The target is a YbjN domain-containing protein from Bacteroidales.

Target sequence: MIFKGINQSTLRDLLDEAGIATKKDDDGDLMTVLSADDDFPYDMIAWFMVEDNWLTIITRSFDFKVKDPYTVANEYNRTHRAVSCIAEDDAVFFKLGFLLDEEVSTQYVIENCLRFGVGCSWHSFADIWKAQNS

Starting nanobody (numbered sequentially along the chain, not by an antibody scheme): QVQLVQSGGGLVQAGGSLRLSCAASVRLSRHTILGWYRQAPGKQRELVADITSTGSAYYADSGKGRFTISRDNAKNTVYLQMNRLKPEDTAVYYCHARRKFSTSPFAWGQGTQVTVSS

The two are predicted to dock like this:
Amino acid sequence: MIFKGINQSTLRDLLDEAGIATKKDDDGDLMTVLSADDDFPYDMIAWFMVEDNWLTIITRSFDFKVKDPYTVANEYNRTHRAVSCIAEDDAVFFKLGFLLDEEVSTQYVIENCLRFGVGCSWHSFADIWKAQNS
Amino acid sequence: QVQLVQSGGGLVQAGGSLRLSCAASVRLSRHTILGWYRQAPGKQRELVADITSTGSAYYADSGKGRFTISRDNAKNTVYLQMNRLKPEDTAVYYCHARRKFSTSPFAWGQGTQVTVSS
């Protein structure tokens, strides 16, 4: 299916179709939590935000402390195309942005924006954790 | 660059009230959380209260039930009403602004002294 432009209602429908269960936070933005497992022992929060046809995804793990986070973020950004790693104090978080102001397929957004954004962020946290604890 | 300009504060006897104000120089995004920290001499800066753009408020235990945070988005201003003040509330109070997905404020106010005499 092809659509043009993205808003909160469209985003919620796409997230539902992607199999990503969300709730609204206090600002009305859609969010989900991926629970800790054997690969990454901390929860990850993902926010999905739309403004001016921009889809922005922020992923953060508040309890995961990262050694030398500015070096980690810089090296990450040298080797990754779509996901930006941002260092802050003793942590990192990830950001993705997609301008969806023209005709796009729903399947492209579901797979390459929503599922990819969540999946890549999770694996990136897991990789950093494994490197730091190996 | 966002500037936060504080007003209010001063000397008050125990049991009294004060109202602190903090205004931003520019319109703030809906993802901005405004709040108040305080720092007593020799102590670490601690969160007092913060509030989202939709009015959801958090209060630290030290002021819960005595302090009320509120926000006027049209004026880009946050307020802290402090009632039943105690000598332990004596500190420099700082307003701050941060984004909801960040732990680091992007702006701080200049600070205002609150002194509660017994």

Every structure and every effect on binding below is a computed prediction, and nothing has been measured.

The Lys100Asn change in the nanobody's CDR3 seems to hurt predicted binding. Neither the starting design nor this mutant settles into a reliable pose, so there are no contacts to explain the drop. The swap removes a positive charge facing an acidic target, which may be the cost. The starting design remains the parent.

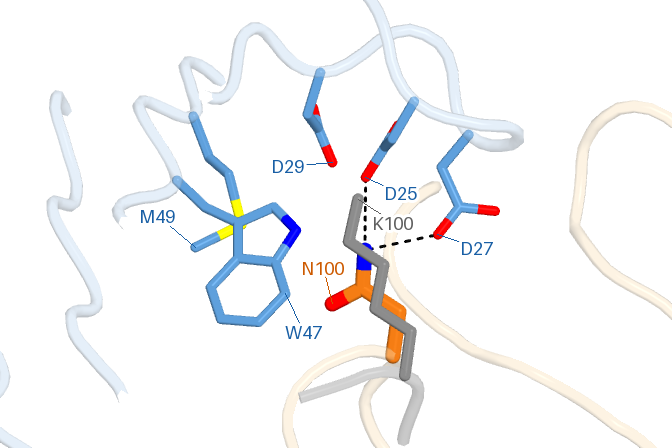
Lys100Asn near the target's Asp25, Asp27, Asp29 and Trp47, with the old side chain in gray, the new one in orange and target residues in blue. Only one of the repeated predictions is pictured each time, with dashes for its possible hydrogen bonds; only those that persist from model to model count as bonds in the text.

The Thr52Tyr variant, in CDR2, shows better predicted binding. The nanobody now takes up a defined position, with Tyr52 resting against Asp26 in a target loop. The larger side chain may give CDR2 some surface to lean on, though there is no dependable earlier pose to compare with. This mutant becomes the parent.

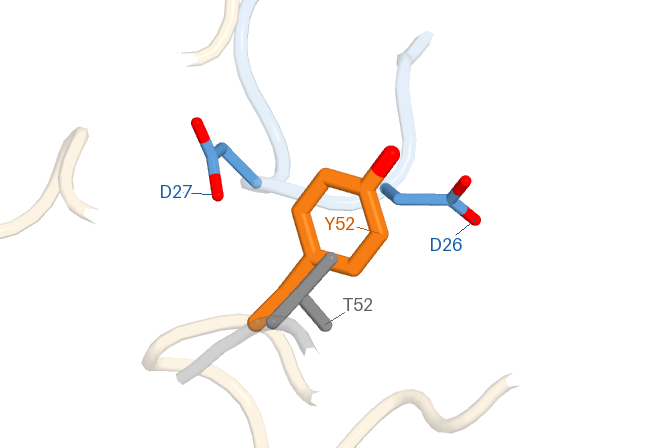
Thr52Tyr beside the target's Asp26 and Asp27.

Introducing Ser104Asn in CDR3 is expected to leave binding to the target about where it is. Ser104 hydrogen bonds to the target's Asp89, and Asn104 does the same. Either a hydroxyl or an amide can donate to a carboxylate, so the extra atoms apparently add nothing. The parent keeps its serine.

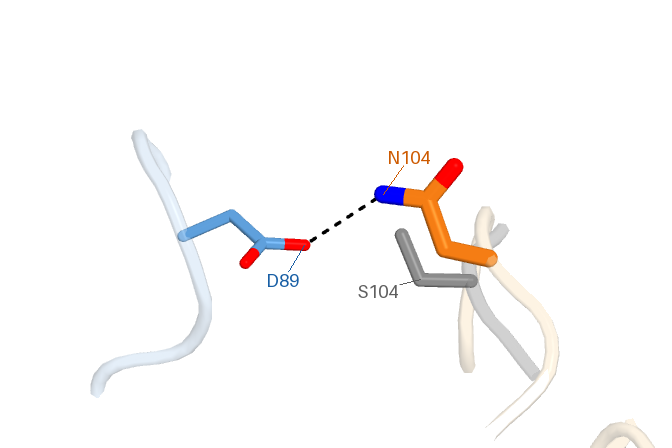
Ser104Asn next to the target's Asp89.

If Phe101Arg is made in CDR3, binding to the target is likely to be much poorer. The parent's Phe101 lies on Trp47, Met49 and Ile58, a hydrophobic patch on the target's strands, while its backbone hydrogen bonds to the target's Arg60. With arginine, the model can no longer place the nanobody with confidence. I read this as the cost of putting a charge on a greasy surface, close to another arginine. Phe101 stays.

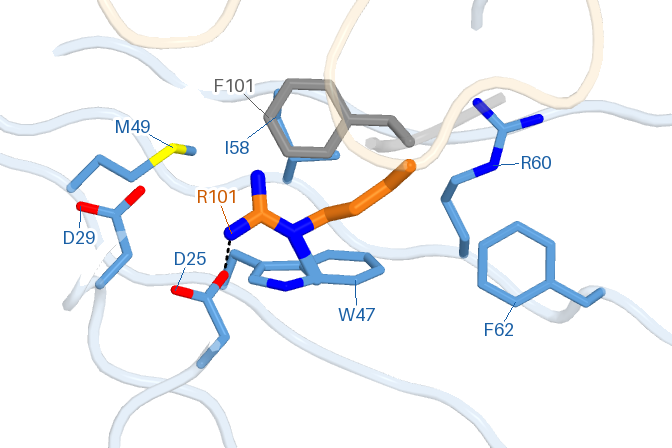
Phe101Arg among the target's Trp47, Met49, Ile58 and Arg60.

Were the binder to take on Tyr52Glu/Ser102Arg, the predicted result would be a large loss of binding. In the parent, Tyr52 leans on the target's Asp26, and Ser102 in CDR3 hydrogen bonds to the target's Glu88. The mutant has no reliable pose. Glutamate could be repelled by Asp26, and arginine could be too long for the serine's spot, but the pair doesn't tell us how to divide the blame. Neither is kept.

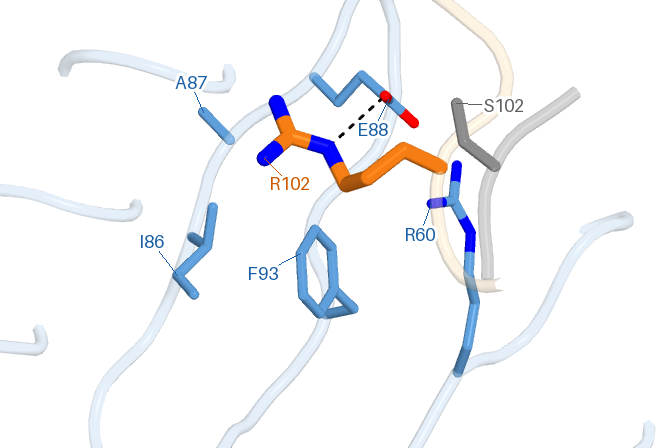
The Ser102Arg swap, with the target's Arg60, Glu88 and Phe93.

The computed effect of Ser56Trp, in CDR2, is strongly negative. Ser56 sits against the target's Asp26 and hydrogen bonds to it, whereas the tryptophan version has no well-defined binding mode. A bulky indole probably can't reproduce that close approach of a hydroxyl to a carboxylate. The parent is unchanged.

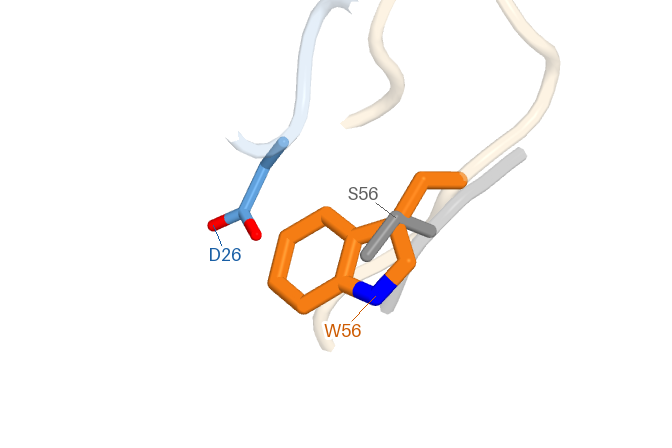
Ser56Trp by the target's Asp26.

The Phe101Trp change seems to help predicted binding. Trp101 keeps the phenylalanine's contacts with the target's Trp47, Met49 and Ile58, along with the backbone hydrogen bond to Arg60, and it also reaches the target's Phe93. Elsewhere, the binder's Arg30 gains a hydrogen bond to the backbone of the target's Val50. The larger ring system plausibly covers more of the hydrophobic patch, and this mutant is the new parent.

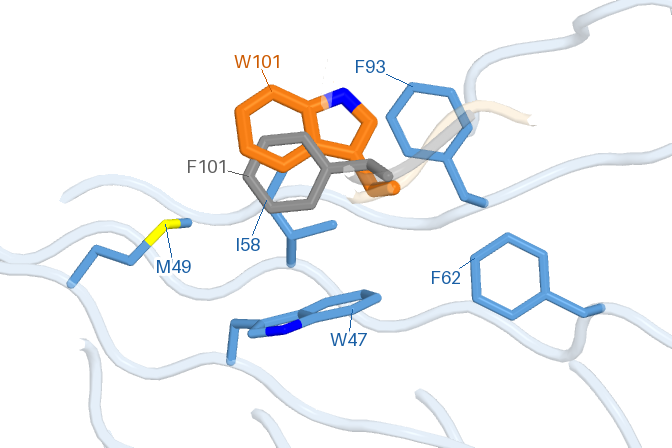
Phe101Trp with the target's Trp47, Met49, Ile58 and Phe93.

The Ser53Phe/Lys100Gln/Trp101Asp variant shows far poorer predicted binding. The parent's Ser53, in CDR2, only grazes the target's Asp27, but the other two residues are heavily involved. Lys100 forms salt bridges with the target's Asp25, Asp27 and Asp29 and lies against its Trp47, while Trp101 covers the hydrophobic patch. The mutant loses any dependable pose. Neutralizing the lysine and trading the aromatic for an acid both look costly, although the three swaps can't be judged separately. All are dropped.

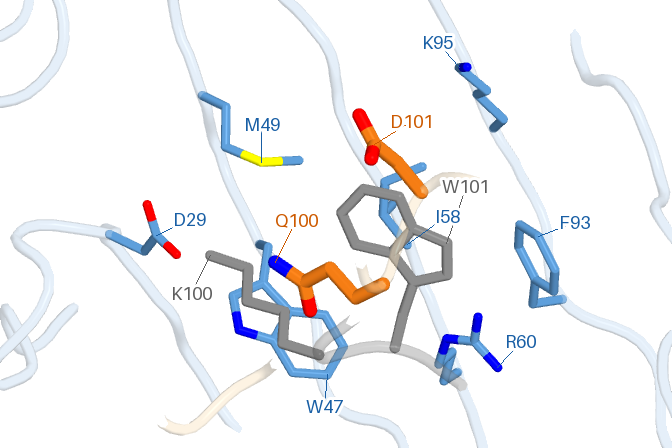
Lys100Gln and Trp101Asp near the target's Asp29, Trp47, Met49, Ile58 and Arg60.

Introducing Tyr52Ile/Ser102Asn/Thr103Pro is predicted to lower binding to the target. Ile52 still touches the target's Asp26, and Asn102 keeps the hydrogen bond to the target's Glu88 while also pressing against it. The clearest difference is at CDR3 position 103, where threonine sits on the target's Phe62 and proline merely brushes Arg60, Phe62 and Glu88. Proline also restricts the backbone and lacks an amide hydrogen, so it is a reasonable suspect, but it isn't tested alone. The parent stands.

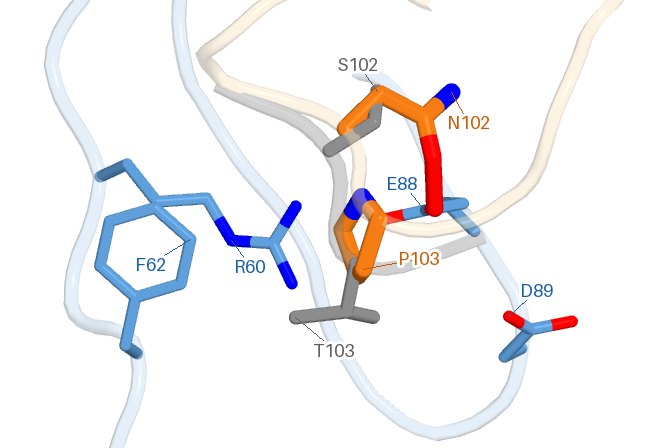
Thr103Pro and Ser102Asn beside the target's Arg60, Phe62 and Glu88.

If His31Arg/Tyr52Ser/Tyr58Lys is made, binding to the target is likely to be better. In CDR1, His31 hydrogen bonds to the target's Asp29 and touches its Met49. Arg31 keeps the Met49 contact, forms salt bridges with Asp29 and Glu51, and hydrogen bonds to the target's Val50 backbone. Ser52 makes only slight contact with the target's Asp26, and CDR2 position 58 has no consistent partner as either tyrosine or lysine.

The neighbors shift too. The binder's Arg30 leaves Val50 for a salt bridge and a backbone hydrogen bond with the target's Asp27, and Ser104 loses its bond to the target's Asp89. Better charge pairing through Arg31 is the most natural explanation for the gain, though the other swaps may contribute. All three go into the parent.

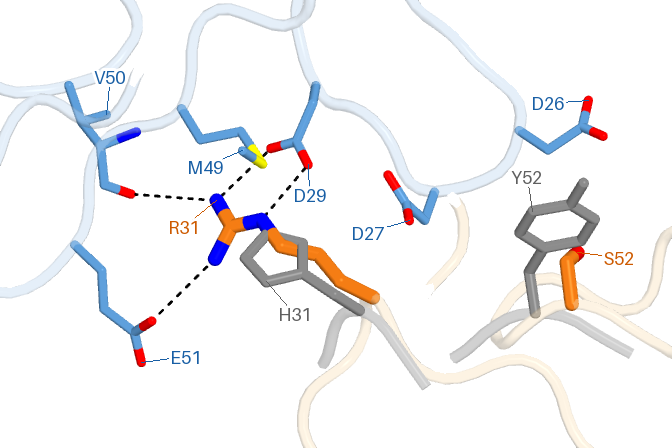
His31Arg and Tyr52Ser with the target's Asp26, Asp29, Met49, Val50 and Glu51.

Were the binder to take on Ser56Thr/Ser104Ala, the expected result would be an improvement in binding. Thr56 preserves the hydrogen bond to the target's Asp26, though it no longer packs there. Ser104 by now just rests on the target's Glu88, which alanine does as well. Around them, the binder's Ser52 gains a hydrogen bond to Asp26, Thr54 switches from that residue's backbone to its side chain, and Arg31 loses its bond to the target's Val50. The resulting cluster of CDR2 hydroxyls around one carboxylate may be the benefit, but neither swap can claim it alone. Both are carried forward.

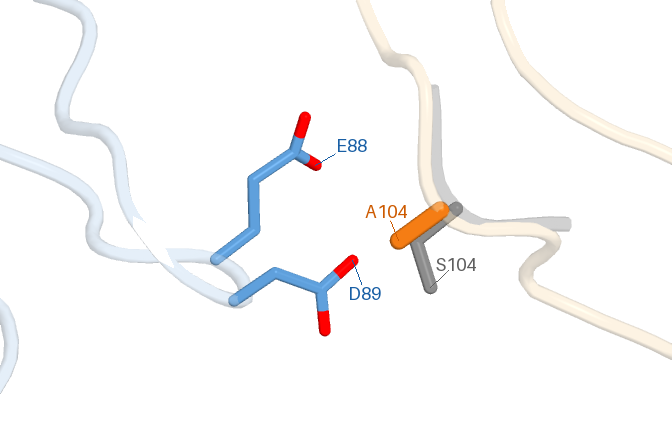
Ser104Ala next to the target's Glu88 and Asp89.

The predicted effect of Ser102Tyr on binding is sharply negative. Tyrosine lies against the target's Glu88 and Phe93 but gives up the serine's hydrogen bond to Glu88. Farther away, the binder's Arg30 loses its salt bridge to the target's Asp27, and Ser52 and Thr54 lose their bonds to the Asp26 side chain. Some replacement contacts appear, including a bond from Ser53 to Asp27, but apparently don't compensate. The ring may be nudging the whole nanobody out of its preferred position. Ser102 stays.

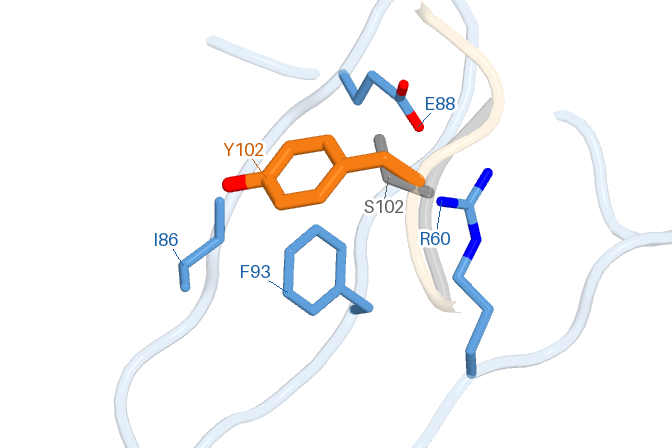
Ser102Tyr with the target's Arg60, Glu88 and Phe93.

The Lys100Arg change seems to hurt predicted binding, even though it conserves the charge. Lysine pairs with the target's Asp25, Asp27 and Asp29. Arginine still touches the target's Trp47 but pairs with Asp25, Asp26 and Asp27, leaving Asp29. The binder's Arg30 also loses its salt bridge to Asp27, and Thr54 stops packing against Asp26. The compact lysine tip probably fits this acidic cluster better than a broad guanidinium does, and the parent keeps it.

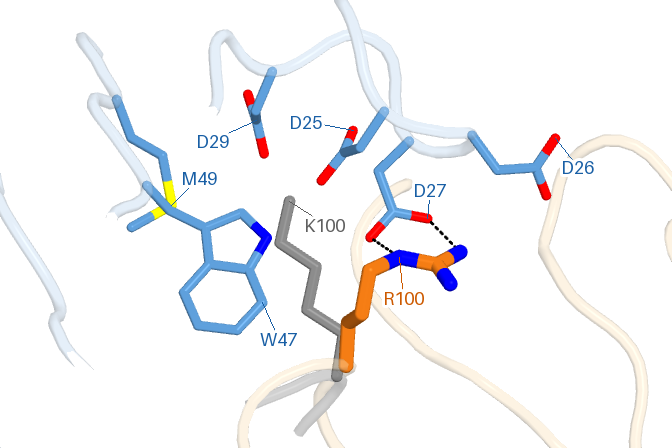
Lys100Arg among the target's Asp25, Asp26, Asp27, Asp29 and Trp47.

The Ser102Arg variant, this time with no other swap, shows poorer predicted binding. Arginine replaces the serine's hydrogen bond with a salt bridge to the target's Glu88 and lies along Glu88 and Phe93. That looks attractive, and the contacts alone don't explain the loss. Confining a long side chain near the target's Arg60 may cost more than the ion pair returns. The swap is not kept.

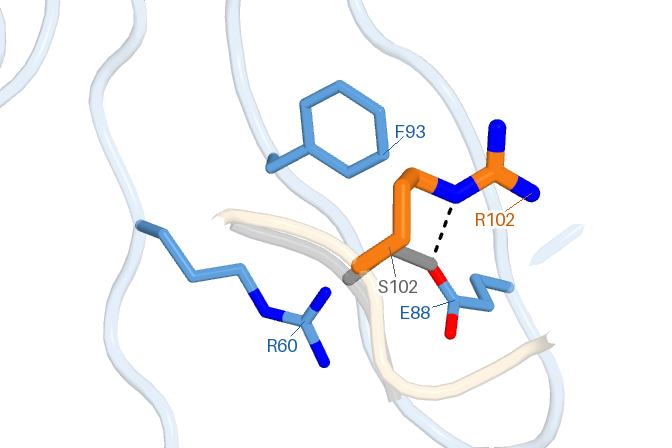
Ser102Arg near the target's Arg60, Glu88 and Phe93.

Introducing Ser102Leu is expected to lower binding to the target substantially. Like tyrosine, leucine contacts the target's Glu88 and Phe93 with no hydrogen bond to Glu88. Again the binder's Arg30 loses its Asp27 salt bridge, and Ser52 and Thr54 let go of the Asp26 side chain, while Arg31 and Thr54 fall back on bonds to the target's backbone. Bulk seems unwelcome at 102, and arginine may suffer less because it still offers Glu88 a polar partner. The parent retains serine.

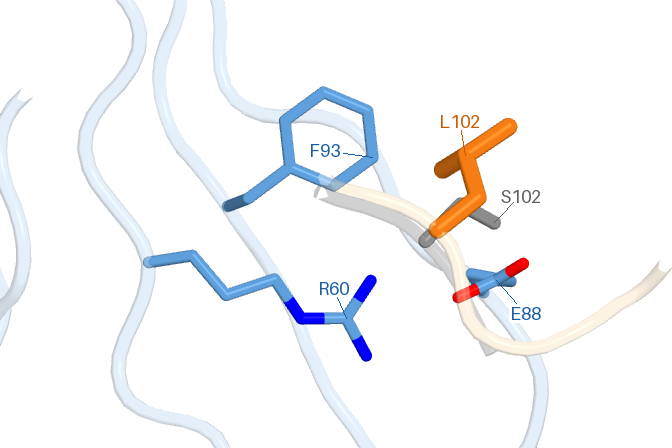
Ser102Leu alongside the target's Arg60, Glu88 and Phe93.

If the reversion Trp101Phe is made, binding to the target is likely to be poorer. In this background phenylalanine reaches the same target residues as tryptophan, Phe93 included, and keeps the backbone bond to Arg60. The only contact lost is between the binder's Thr103 and the target's Phe62. Tryptophan has now won in both directions, which suggests that how fully the ring covers the patch matters beyond which residues it touches. Trp101 stays.

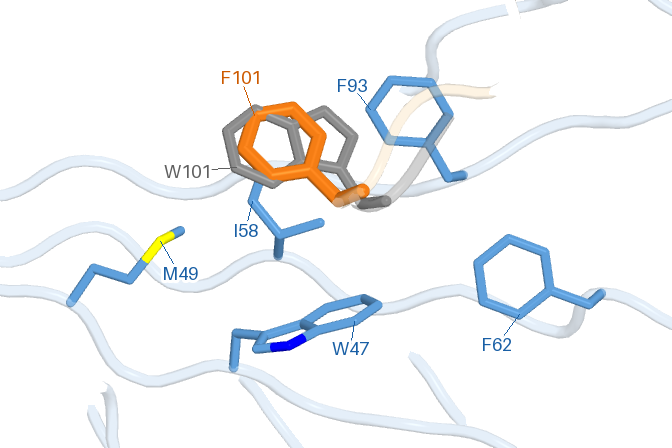
Trp101Phe with the target's Trp47, Met49, Ile58, Phe62 and Phe93.

Were the binder to take on Ser52Gly/Ser53Thr/Ser102Asn, the modelled result would be a large loss of binding. Gly52 has no hydroxyl to offer the target's Asp26, and Asn102 here touches the target's Glu88 without hydrogen bonding to it. Thr53 does gain a bond to the target's Asp27, but Arg30 loses its salt bridge there, Lys100 no longer packs against that residue, and Thr54 slips from the Asp26 side chain to its backbone. Weakening the polar contacts of both CDR2 and CDR3 could account for the drop, with each swap's share unknown. The parent is kept.

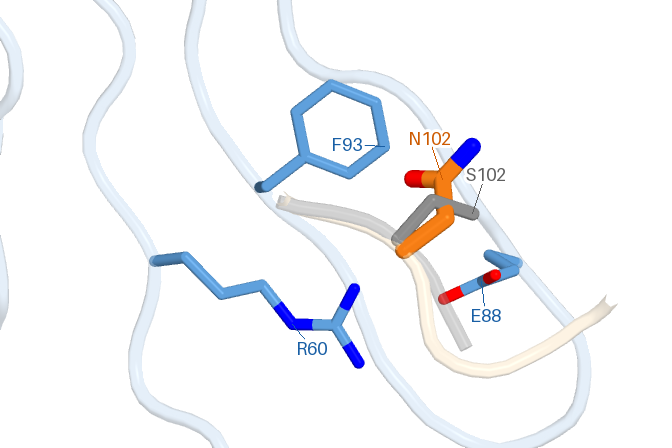
The Ser102Asn swap, with the target's Arg60, Glu88 and Phe93.

The best design overall is therefore the start plus His31Arg/Thr52Ser/Ser56Thr/Tyr58Lys/Phe101Trp/Ser104Ala. It is predicted to bind far better than the starting nanobody, with moderate confidence in the modelled interface.

Final sequence: QVQLVQSGGGLVQAGGSLRLSCAASVRLSRRTILGWYRQAPGKQRELVADISSTGTAKYADSGKGRFTISRDNAKNTVYLQMNRLKPEDTAVYYCHARRKWSTAPFAWGQGTQVTVSS

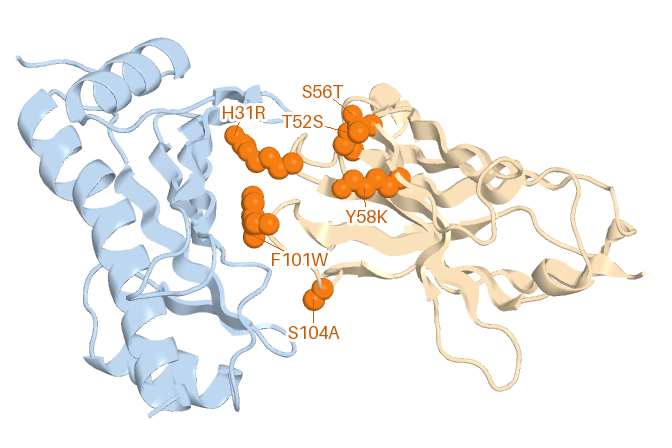
The whole final complex, with the target in pale blue, the binder in pale orange and the side chains that differ from the start as orange spheres.

For this target, the predictions favor a large aromatic anchor flanked by well-fitted polar contacts. Binder position 101 does best as tryptophan, covering the target's Trp47, Met49, Ile58 and Phe93. Position 100 prefers lysine for the target's Asp25, Asp27 and Asp29, and arginines at 30 and 31 extend the charge pairing across Asp27, Asp29 and Glu51. Small hydroxyl side chains at 52, 54 and 56 surround the target's Asp26. Serine suits 102, where it bonds to the target's Glu88, while Thr103 rests on Phe62 and binds Glu88 through its backbone. Position 104 is more forgiving, and alanine is enough.

The predictions argue against a charge at 101, bulk at 56 or 102, and replacing Lys100, even with arginine. Proline at 103 and glycine or glutamate at 52 are also doubtful, though they appear only in combination with other swaps.